# Redesigning a minibinder for a Veillonella DUF3310 protein

The target is a DUF3310 domain-containing protein from an unclassified Veillonella, or possibly one domain of it.

Target sequence: MNDNVNKPEYYNRGKIEVWEFIEDQGLDYHTGNAVKYIARAGFKDPSKEVEDLQKAIAFLDRKIKVLEGTTNVNTKITNFLDFTETLTSKQREFLENKFNVCVDMLSAAIDNCIREETMHAEKECIKWFHSMLTYSSLIKCKPVQQKVTDLFKELQDIGIF

Starting minibinder: MSEQEKALLESIIAVVNKIRDGNLSEMQKGKVKVIKSRGKNFPDNKELQKIVKMTVELGAAAFDDMDEEEMQKAADEIMDYINEVYQ

This is the structural model for those sequences.
């Protein structure tokens, strides 16, 4: 019990502590958590070895989906911009309202990711980021792009991207 | 307290507990950066501003040279203040 608070043995069974390895190699949220669960599988709680391995797989699957989803959204945005070269005042107001909802929802999802290291919390961040990116690309203004940059940096800071 | 203020406080509690438990990964450092940025949204909540400042200071010290006992004491101070203010 006490060893689990400071330097749990299931992360420090060899010459290299798992947290030290994760930091040294600069692993992100997904890959760092995957390594964590791989390293502890069967050693923290032998009855939960399969569960720990399943958690590692889930984090790797999420990383792959993030990479695939970001690529797809960028392609769709580019094609849509070619179609809609100008916006009316009503169209702009509609898109800005939708963008602002996405910003609020993504901000809340980031708070949830900070509190919970779960696939559900990460999925919500990815969902709202993609929605936000879609609307931002249609609006094409500097304040909107700056907000996207700011929230993307927060996602990078917590390891989602 | 607003829902946004409550959400920030819950995020702080989660990160402080992770740091107290010795989880000093780049992920926790990044979460502290987000907490600092989100704290700027509530400039008039003096108690929350103090809590954010203490959390940022804990994060900075824990990743530099704070020993485990000092880290746990600083985290406990933050939690004690939160409990005093918000019960």
């Amino acid at each position: 019990m006490n060893d689990n608070v400071n330097k749990p043995e299931y992360y420090n069974r060899g010459k290299i502590e798992v947290w030290e390895f994760i930091e040294d190699q600069g692993l992100d949220y997904h890959t760092g958590n995957a390594v964590k669960y791989i390293a502890r599988a069967g050693f923290k709680d032998p009855s939960k070895e399969v569960e720990d391995l399943q958690k590692a797989i889930a984090f790797l699957d999420r990383k792959i989906k993030v990479l695939e989803g970001t690529t797809n959204v960028n392609t769709k945005i580019t094609n849509f911009l070619d179609f809609t070269e100008t916006l009316t005042s009503k169209q702009r107001e509609f898109l800005e309202n939708k963008f602002n909802v996405c910003v609020d929802m993504l901000s809340a999802a980031i708070d949830n990711c900070i509190r919970e290291e779960t696939m559900h919390a990460e999925k919500e961040c990815i969902k709202w980021f993609h929605s936000m990116l879609t609307y931002s690309s249609l609006i094409k203004c500097k304040p909107v792009q700056q907000k996207v940059t700011d929230l993307f940096k927060e996602l990078q800071d917590i390891g989602i991207f | 307290m607003s829902e946004q203020e409550k959400a920030l406080l819950e995020s702080i509690i989660a990160v402080v507990n992770k740091i107290r438990d010795g989880n000093l990964s780049e992920m926790q450092k990044g979460k502290v950066k987000v907490i600092k940025s989100r704290g700027k949204n509530f400039p008039d909540n003096k108690e929350l501003q103090k809590i954010v400042k203490m959390t940022v200071e804990l994060g900075a010290a824990a990743f530099d040279d704070m020993d485990e006992e000092e880290m746990q004491k600083a985290a406990d101070e933050i939690m004690d203040y939160i409990n005093e203010v918000y019960q």

Every structure and outcome here is a computer prediction, not a laboratory measurement.

1. Is it true that changing the binder's methionine 27 to lysine and glutamine 28 to threonine leaves binding unaffected? No, predicted binding rises. On helix 2, Met27 has no lasting contact, whereas Lys27 forms a salt bridge with the target's Glu122. Thr28 gives up Gln28's hydrogen bond to the target's Glu117. The new charge pair may outweigh that loss, and both replacements carry forward.

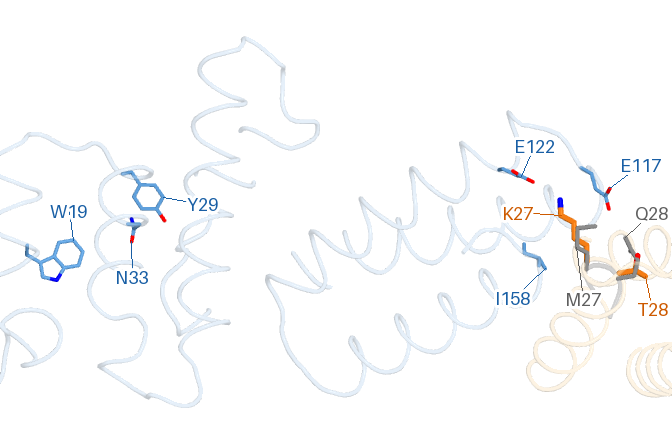
Methionine 27 to lysine and glutamine 28 to threonine near the target's Glu117, Glu122 and Ile158, with old side chains gray, new ones orange and target residues blue. The close-ups each come from a single predicted structure, whose polar contacts are dashed; a bond that most other predictions lack is treated as absent in the text.

2. Stronger, weaker or unchanged: where does a mutant with serine 11 to aspartate, lysine 18 to arginine and methionine 66 to aspartate belong? Stronger, by prediction. On helix 1, Asp11 keeps serine's packing against the target's Ile114 and adds a salt bridge to Arg115, despite pressing against the like-charged Asp111. Arg18 retains the bridge to the target's Glu117 and now packs against it too. Loop position 66 makes no contact either way. The binder also gains hydrogen bonds from Ala7's backbone to the target's Arg115 and from Arg38 to its Ser107. This becomes the best design so far.

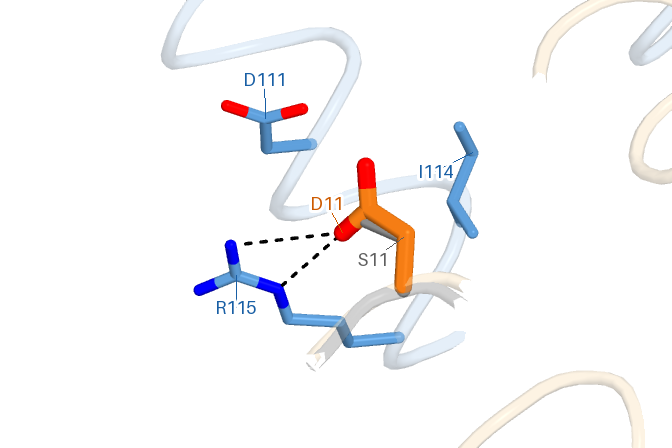
Serine 11 to aspartate beside the target's Asp111, Ile114 and Arg115, with the old binder laid onto the new pose.

3. What happens if we change aspartate 21 to alanine and glycine 59 to alanine? Predicted binding gets weaker. These positions, on helices 1 and 3, have no steady hold on the target before or after, and the binder's Arg38 even gains packing against the target's Ser107. The contacts don't explain the decline, and neither replacement is kept.

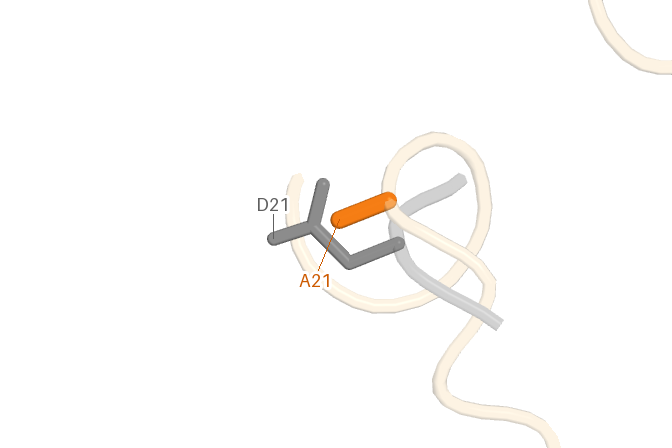
Aspartate 21 to alanine, with no target residue near enough to draw.

4. Are alanine 7 to phenylalanine, lysine 27 to arginine and arginine 38 to lysine likely to make the binder stickier? No, it is predicted to be far less sticky. Arg38, on helix 2, hydrogen-bonds to the target's Ser107 and bridges its Asp111 and Glu154. Lys38 keeps only the Asp111 bridge, plausibly because it lacks arginine's broad, branched tip. Phe7 loses the backbone hydrogen bond to the target's Arg115. Lys27 only grazes the target in the best design so far, and Arg27 does better locally by reaching Glu122, but the mutant is dropped.

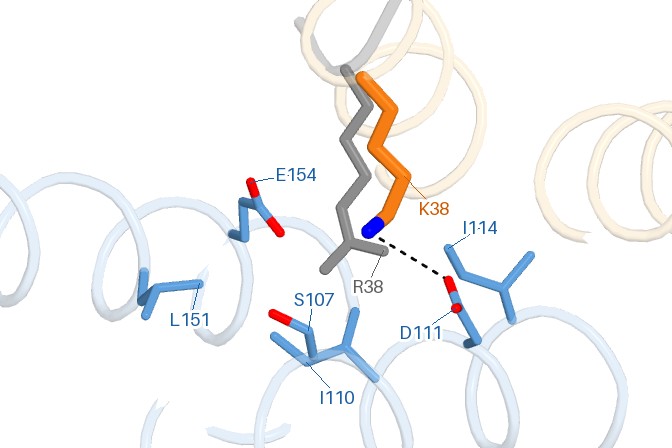
Arginine 38 to lysine among the target's Ser107, Ile110, Asp111 and Glu154.

5. How should lysine 27 to glutamate, lysine 33 to alanine and valine 34 to leucine affect target engagement? Predicted engagement is much weaker, and the mutant is discarded. It cannot be placed reliably on the target, so its contacts are unknown. Previously, Lys33 rested against the target's Asp157 and Val34 against Ile114 and Glu154. Removing positive charge and adding negative charge opposite this acidic surface may be the trouble.

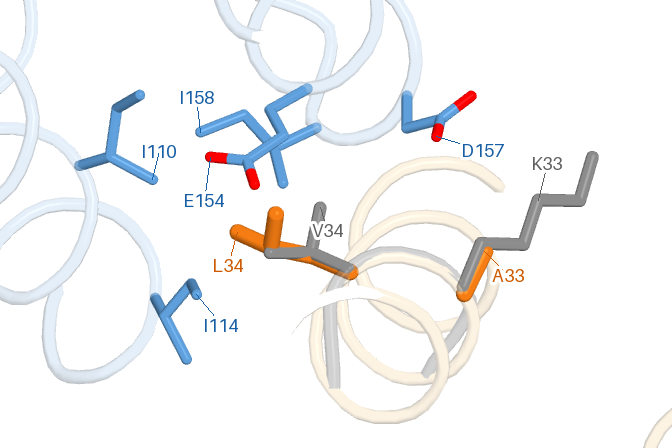
Valine 34 to leucine and lysine 33 to alanine, laid onto the earlier pose near the target's Ile114, Glu154 and Asp157.

6. What do aspartate 11 to serine, arginine 18 to lysine and lysine 27 to methionine do to affinity? They lower predicted affinity. All three restore starting residues. Ser11 loses the bridge to the target's Arg115, Lys18 pairs with Glu117 without packing on it, and Met27 leans on Ile158. The hydrogen bonds that Ala7 and Arg38 gained in mutant 2 also vanish. This supports keeping Asp11, Arg18 and Lys27 as a group.

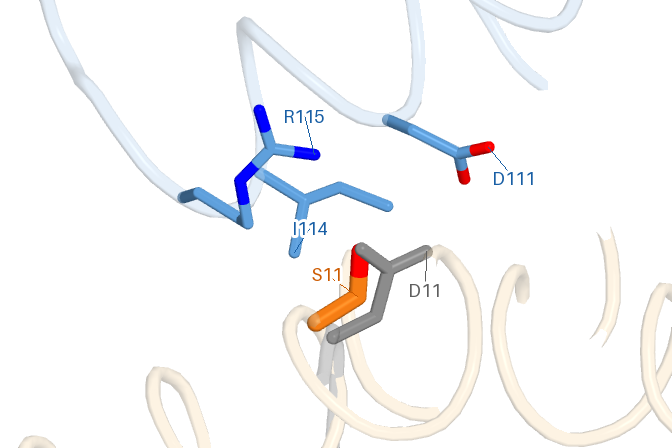
Aspartate 11 to serine beside the target's Asp111, Ile114 and Arg115.

7. Would binding be unaffected by glycine 30 to tyrosine and lysine 33 to histidine? No, predicted binding drops sharply, and no trustworthy complex emerges. Gly30, on helix 2, just brushes the target's Asp157 and Ile158, so a tyrosine ring may not fit there. Histidine is also shorter than lysine and mostly uncharged, perhaps a poorer neighbor for Asp157. Neither is adopted.

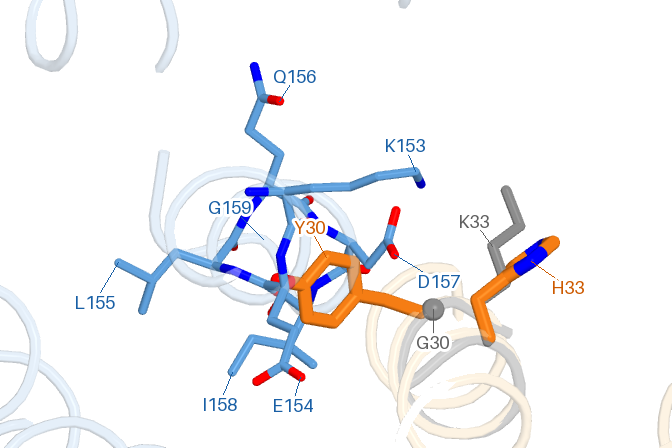
Glycine 30 to tyrosine and lysine 33 to histidine, laid onto the earlier pose near the target's Asp157 and Ile158.

8. Does a mutant with aspartate 11 to lysine and lysine 33 to arginine sort as stronger, weaker or unchanged? Far weaker in the prediction. Lys11 turns the like-charge contact with the target's Asp111 into a salt bridge, but Arg115 loses its bonds to binder positions 7, 10 and 11. Arg33 bridges to the target's Asp157 while approaching its positive Lys153. Holding Arg115 seems to matter more than satisfying Asp111, and the best design so far stands.

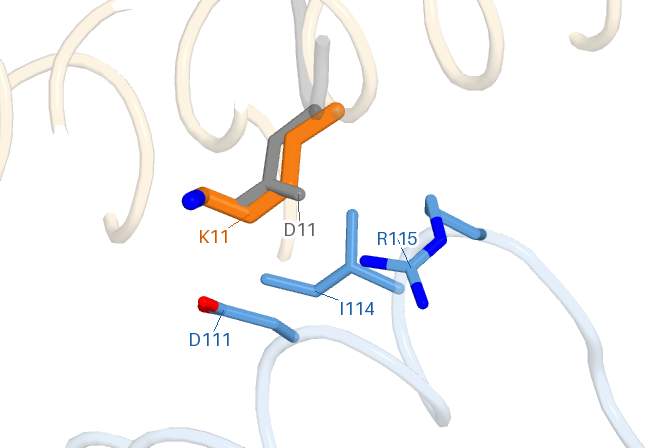
Aspartate 11 to lysine beside the target's Asp111, Ile114 and Arg115.

9. What happens to binding with lysine 36 to glutamate and alanine 60 to glutamate? It is predicted to improve. Neither position, on helices 2 and 3, contacts the target steadily before or after, so the contacts offer no explanation. An indirect effect on the binder's fold or overall charge is possible. Both glutamates join the best design so far.

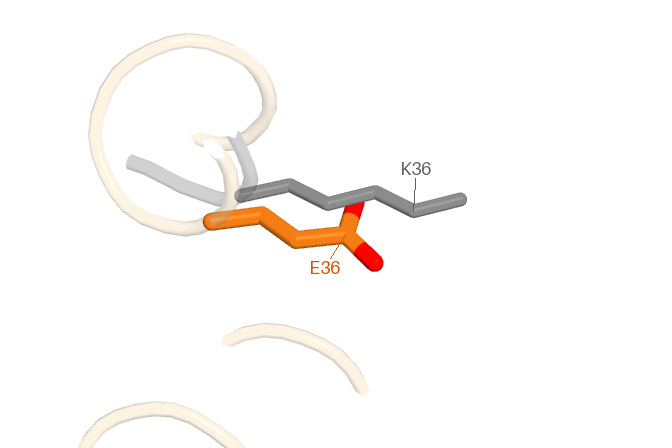
Lysine 36 to glutamate, with no target residue near enough to draw.

10. Is the binder likely to be stickier with aspartate 11 to phenylalanine and arginine 18 to glutamate? No, much less sticky by prediction, with no dependable binding arrangement. Phenylalanine cannot replace Asp11's salt bridge to the target's Arg115, and glutamate puts a negative charge where Arg18 paired with its Glu117. Helix 1 probably loses its charge match, and the mutant is set aside.

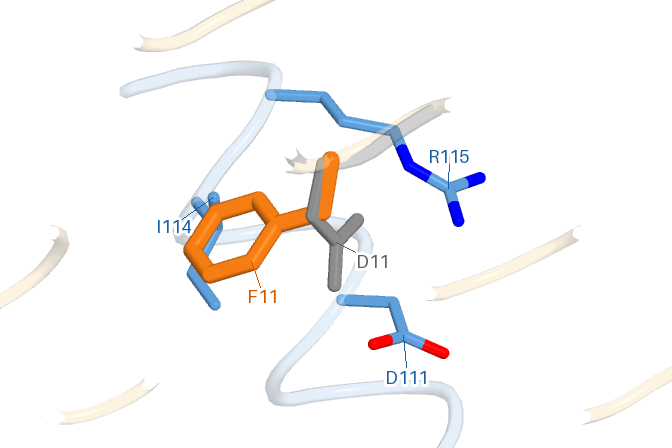
Aspartate 11 to phenylalanine, laid onto the earlier pose beside the target's Asp111, Ile114 and Arg115.

11. What should we expect for target engagement from alanine 7 to histidine, glutamate 10 to tyrosine and arginine 38 to tyrosine? Far weaker predicted engagement, again without a credible docked structure. Ala7 and Glu10 held the target's Arg115, while Arg38 linked its Ser107, Asp111 and Glu154. Bulky neutral rings cannot reproduce those salt bridges, which likely contributes. None of the replacements stays.

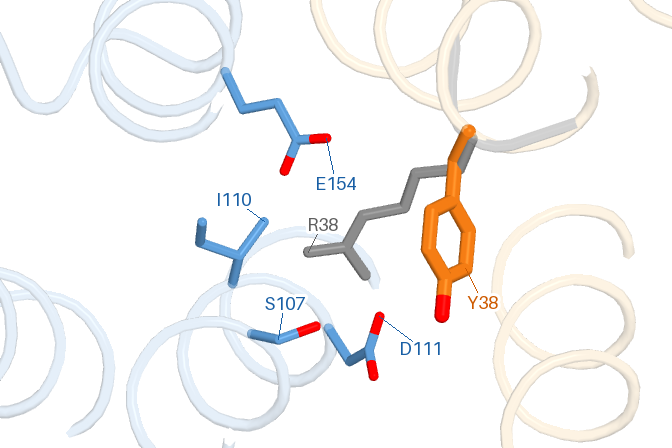
Arginine 38 to tyrosine, laid onto the earlier pose among the target's Ser107, Ile110, Asp111 and Glu154.

12. What do glutamate 10 to glycine, lysine 31 to arginine and serine 37 to lysine do to affinity? They lower computed affinity greatly. Gly10 has no side chain to pair with the target's Arg115 and may loosen helix 1. On helix 2, Arg31 keeps the bridge to the target's Glu117, but its hydrogen bond moves from the backbone of Ile114 to that of Cys113. Lys37 gains a bridge to the target's Glu154 and contact with Asp150, yet the combination is left behind.

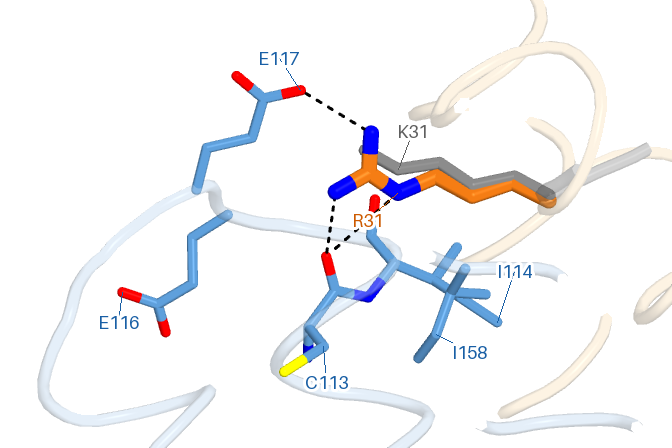
Lysine 31 to arginine near the target's Cys113, Ile114 and Glu117.

13. Is it true that aspartate 11 to leucine and arginine 18 to glutamate make no difference? No, predicted binding falls steeply. Leu11 still packs against the target's Asp111 and Ile114 but cannot bridge to Arg115, and Glu18 faces the like-charged Glu117. The binder shifts position, and its Ala7 and Glu10 let go of Arg115. Nonpolar packing apparently cannot stand in for these charge pairs, so Asp11 and Arg18 remain.

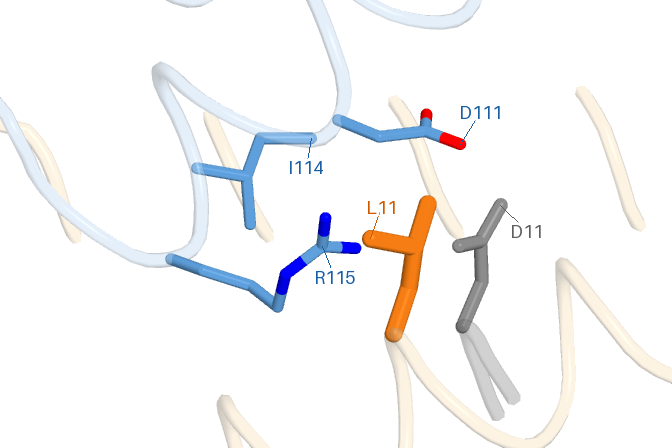
Aspartate 11 to leucine beside the target's Asp111, Ile114 and Arg115.

14. Which bin suits glutamate 10 to aspartate, glutamate 26 to leucine and valine 34 to isoleucine: stronger, weaker or no change? Weaker, as modelled. Asp10 keeps the charge but seems too short to bridge to the target's Arg115. Position 26, on helix 2, only skims the target's Asp157 either way. Ile34 adds packing against Asp157, while the binder's Arg38 loses its hydrogen bond to the target's Ser107 backbone. The best design so far is unchanged.

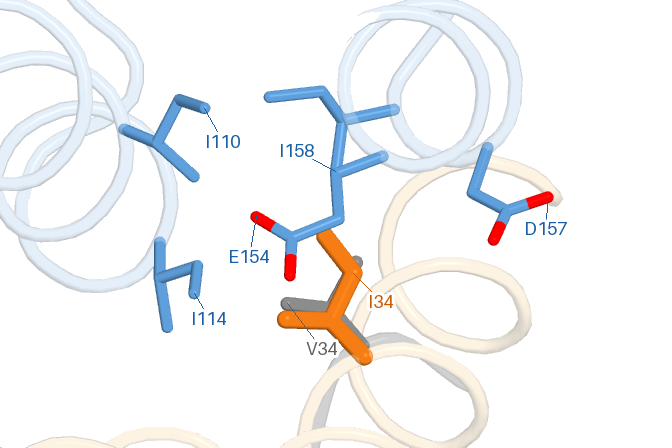
Valine 34 to isoleucine near the target's Ile114, Glu154 and Asp157.

15. What happens if we go with alanine 7 to isoleucine and lysine 31 to leucine? Predicted binding gets much weaker. Lys31 packs on the target's Ile114, hydrogen-bonds to its backbone and bridges to Glu117. Leu31 packs on Ile114 and Ile158 but can make neither polar bond. Ile7, like Phe7 earlier, loses the backbone bond to the target's Arg115, hinting that this spot prefers a small residue. Both replacements are dropped.

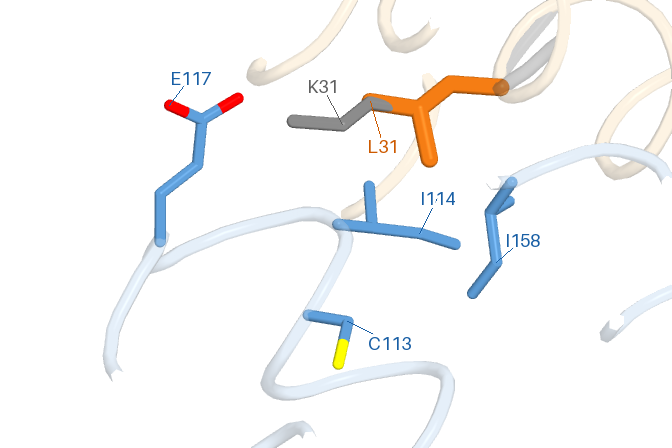
Lysine 31 to leucine near the target's Ile114, Glu117 and Ile158.

16. Will glutamate 10 to arginine and aspartate 11 to leucine make the binder stickier? No, it is expected to be far less sticky. Arg10 has no lasting contact, possibly repelled by the target's Arg115, and Leu11 touches that arginine without pairing with it. The binder's Ala7 and Ala14 lose hold of it too. Arg115 appears to need acidic partners, and the mutant goes no further.

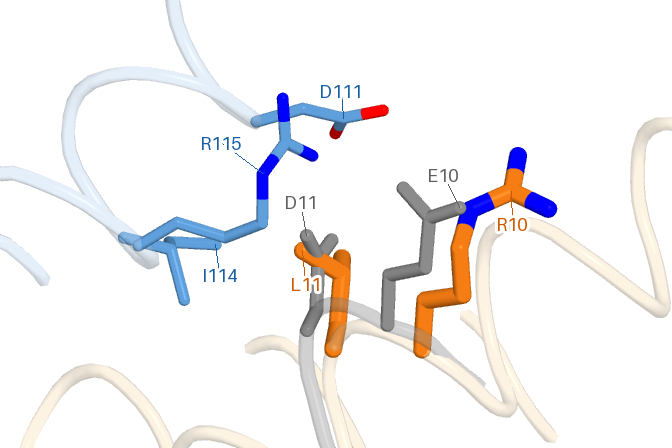
Aspartate 11 to leucine and glutamate 10 to arginine beside the target's Asp111, Ile114 and Arg115.

17. What is the consequence of glutamate 26 to phenylalanine and lysine 31 to tyrosine for engagement? It is predicted to be much weaker. Phe26 loses even a glancing contact with the target's Asp157. Tyr31 packs broadly and hydrogen-bonds to the target's Glu117 and Cys113 backbone, and the binder's Arg18 gains hydrogen bonds to the target's backbone. But Lys31's salt bridge is gone, as is its bond to the Ile114 backbone, which arginine and leucine also lack. That bond may be important. Neither replacement is kept.

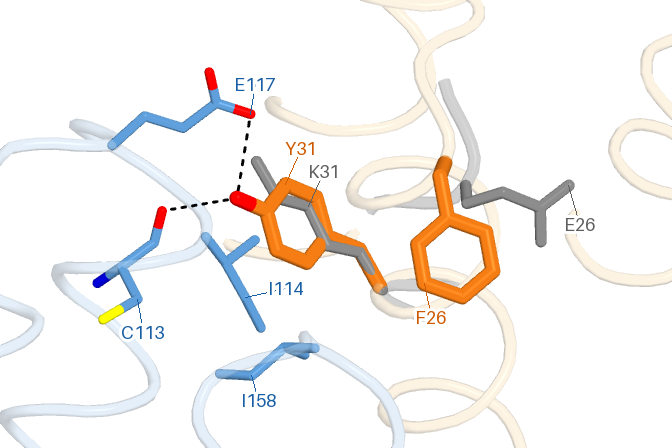
Lysine 31 to tyrosine and glutamate 26 to phenylalanine, with the target's Cys113, Ile114, Glu117 and Ile158.

The best design overall is mutant 9, which has a confidently modelled interface and is predicted to bind far better than the start. It carries Asp11, Arg18, Lys27, Thr28, Glu36, Glu60 and Asp66.

Final sequence: MSEQEKALLEDIIAVVNRIRDGNLSEKTKGKVKVIESRGKNFPDNKELQKIVKMTVELGEAAFDDDDEEEMQKAADEIMDYINEVYQ

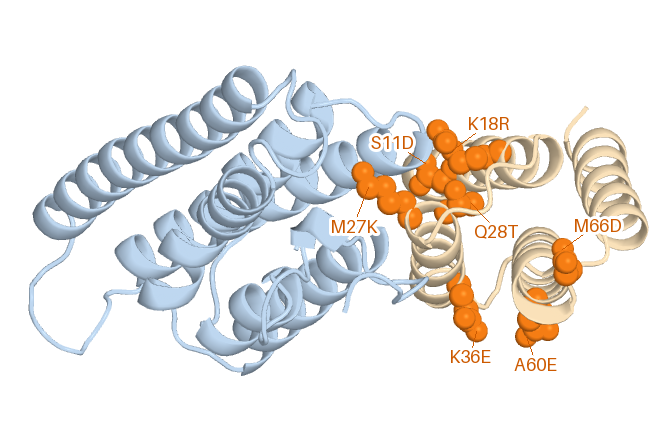
The final complex, with the target pale blue, the binder pale orange and side chains that differ from the start as orange spheres.

So what does this target want? Every mutant combines replacements, so single-position preferences are inferences, but the predictions favor matched charges around the target's nonpolar Ile114. On binder helix 1, they favor acids for the target's Arg115: the longer glutamate at 10 and aspartate at 11, with small alanines at 7 and 14. Arginine at 18 pairs with the target's Glu117.

On helix 2, they favor lysine at 27 for the target's Glu122, lysine at 31 for its Glu117 and Ile114 backbone, and arginine at 38 for its Ser107, Asp111 and Glu154. Valine at 34 packs on the target's Ile114 and lysine at 33 on its Asp157. Glutamates at 36 and 60 are favored together, for reasons the contacts don't reveal.

The predictions disfavor mutants that reverse or remove the paired charges, or add bulk at 7 or 30. Even swaps that preserve charge at 10, 31, 33 and 38 appear only in weaker mutants, and new contacts elsewhere do not make up for a looser hold on the target's Arg115.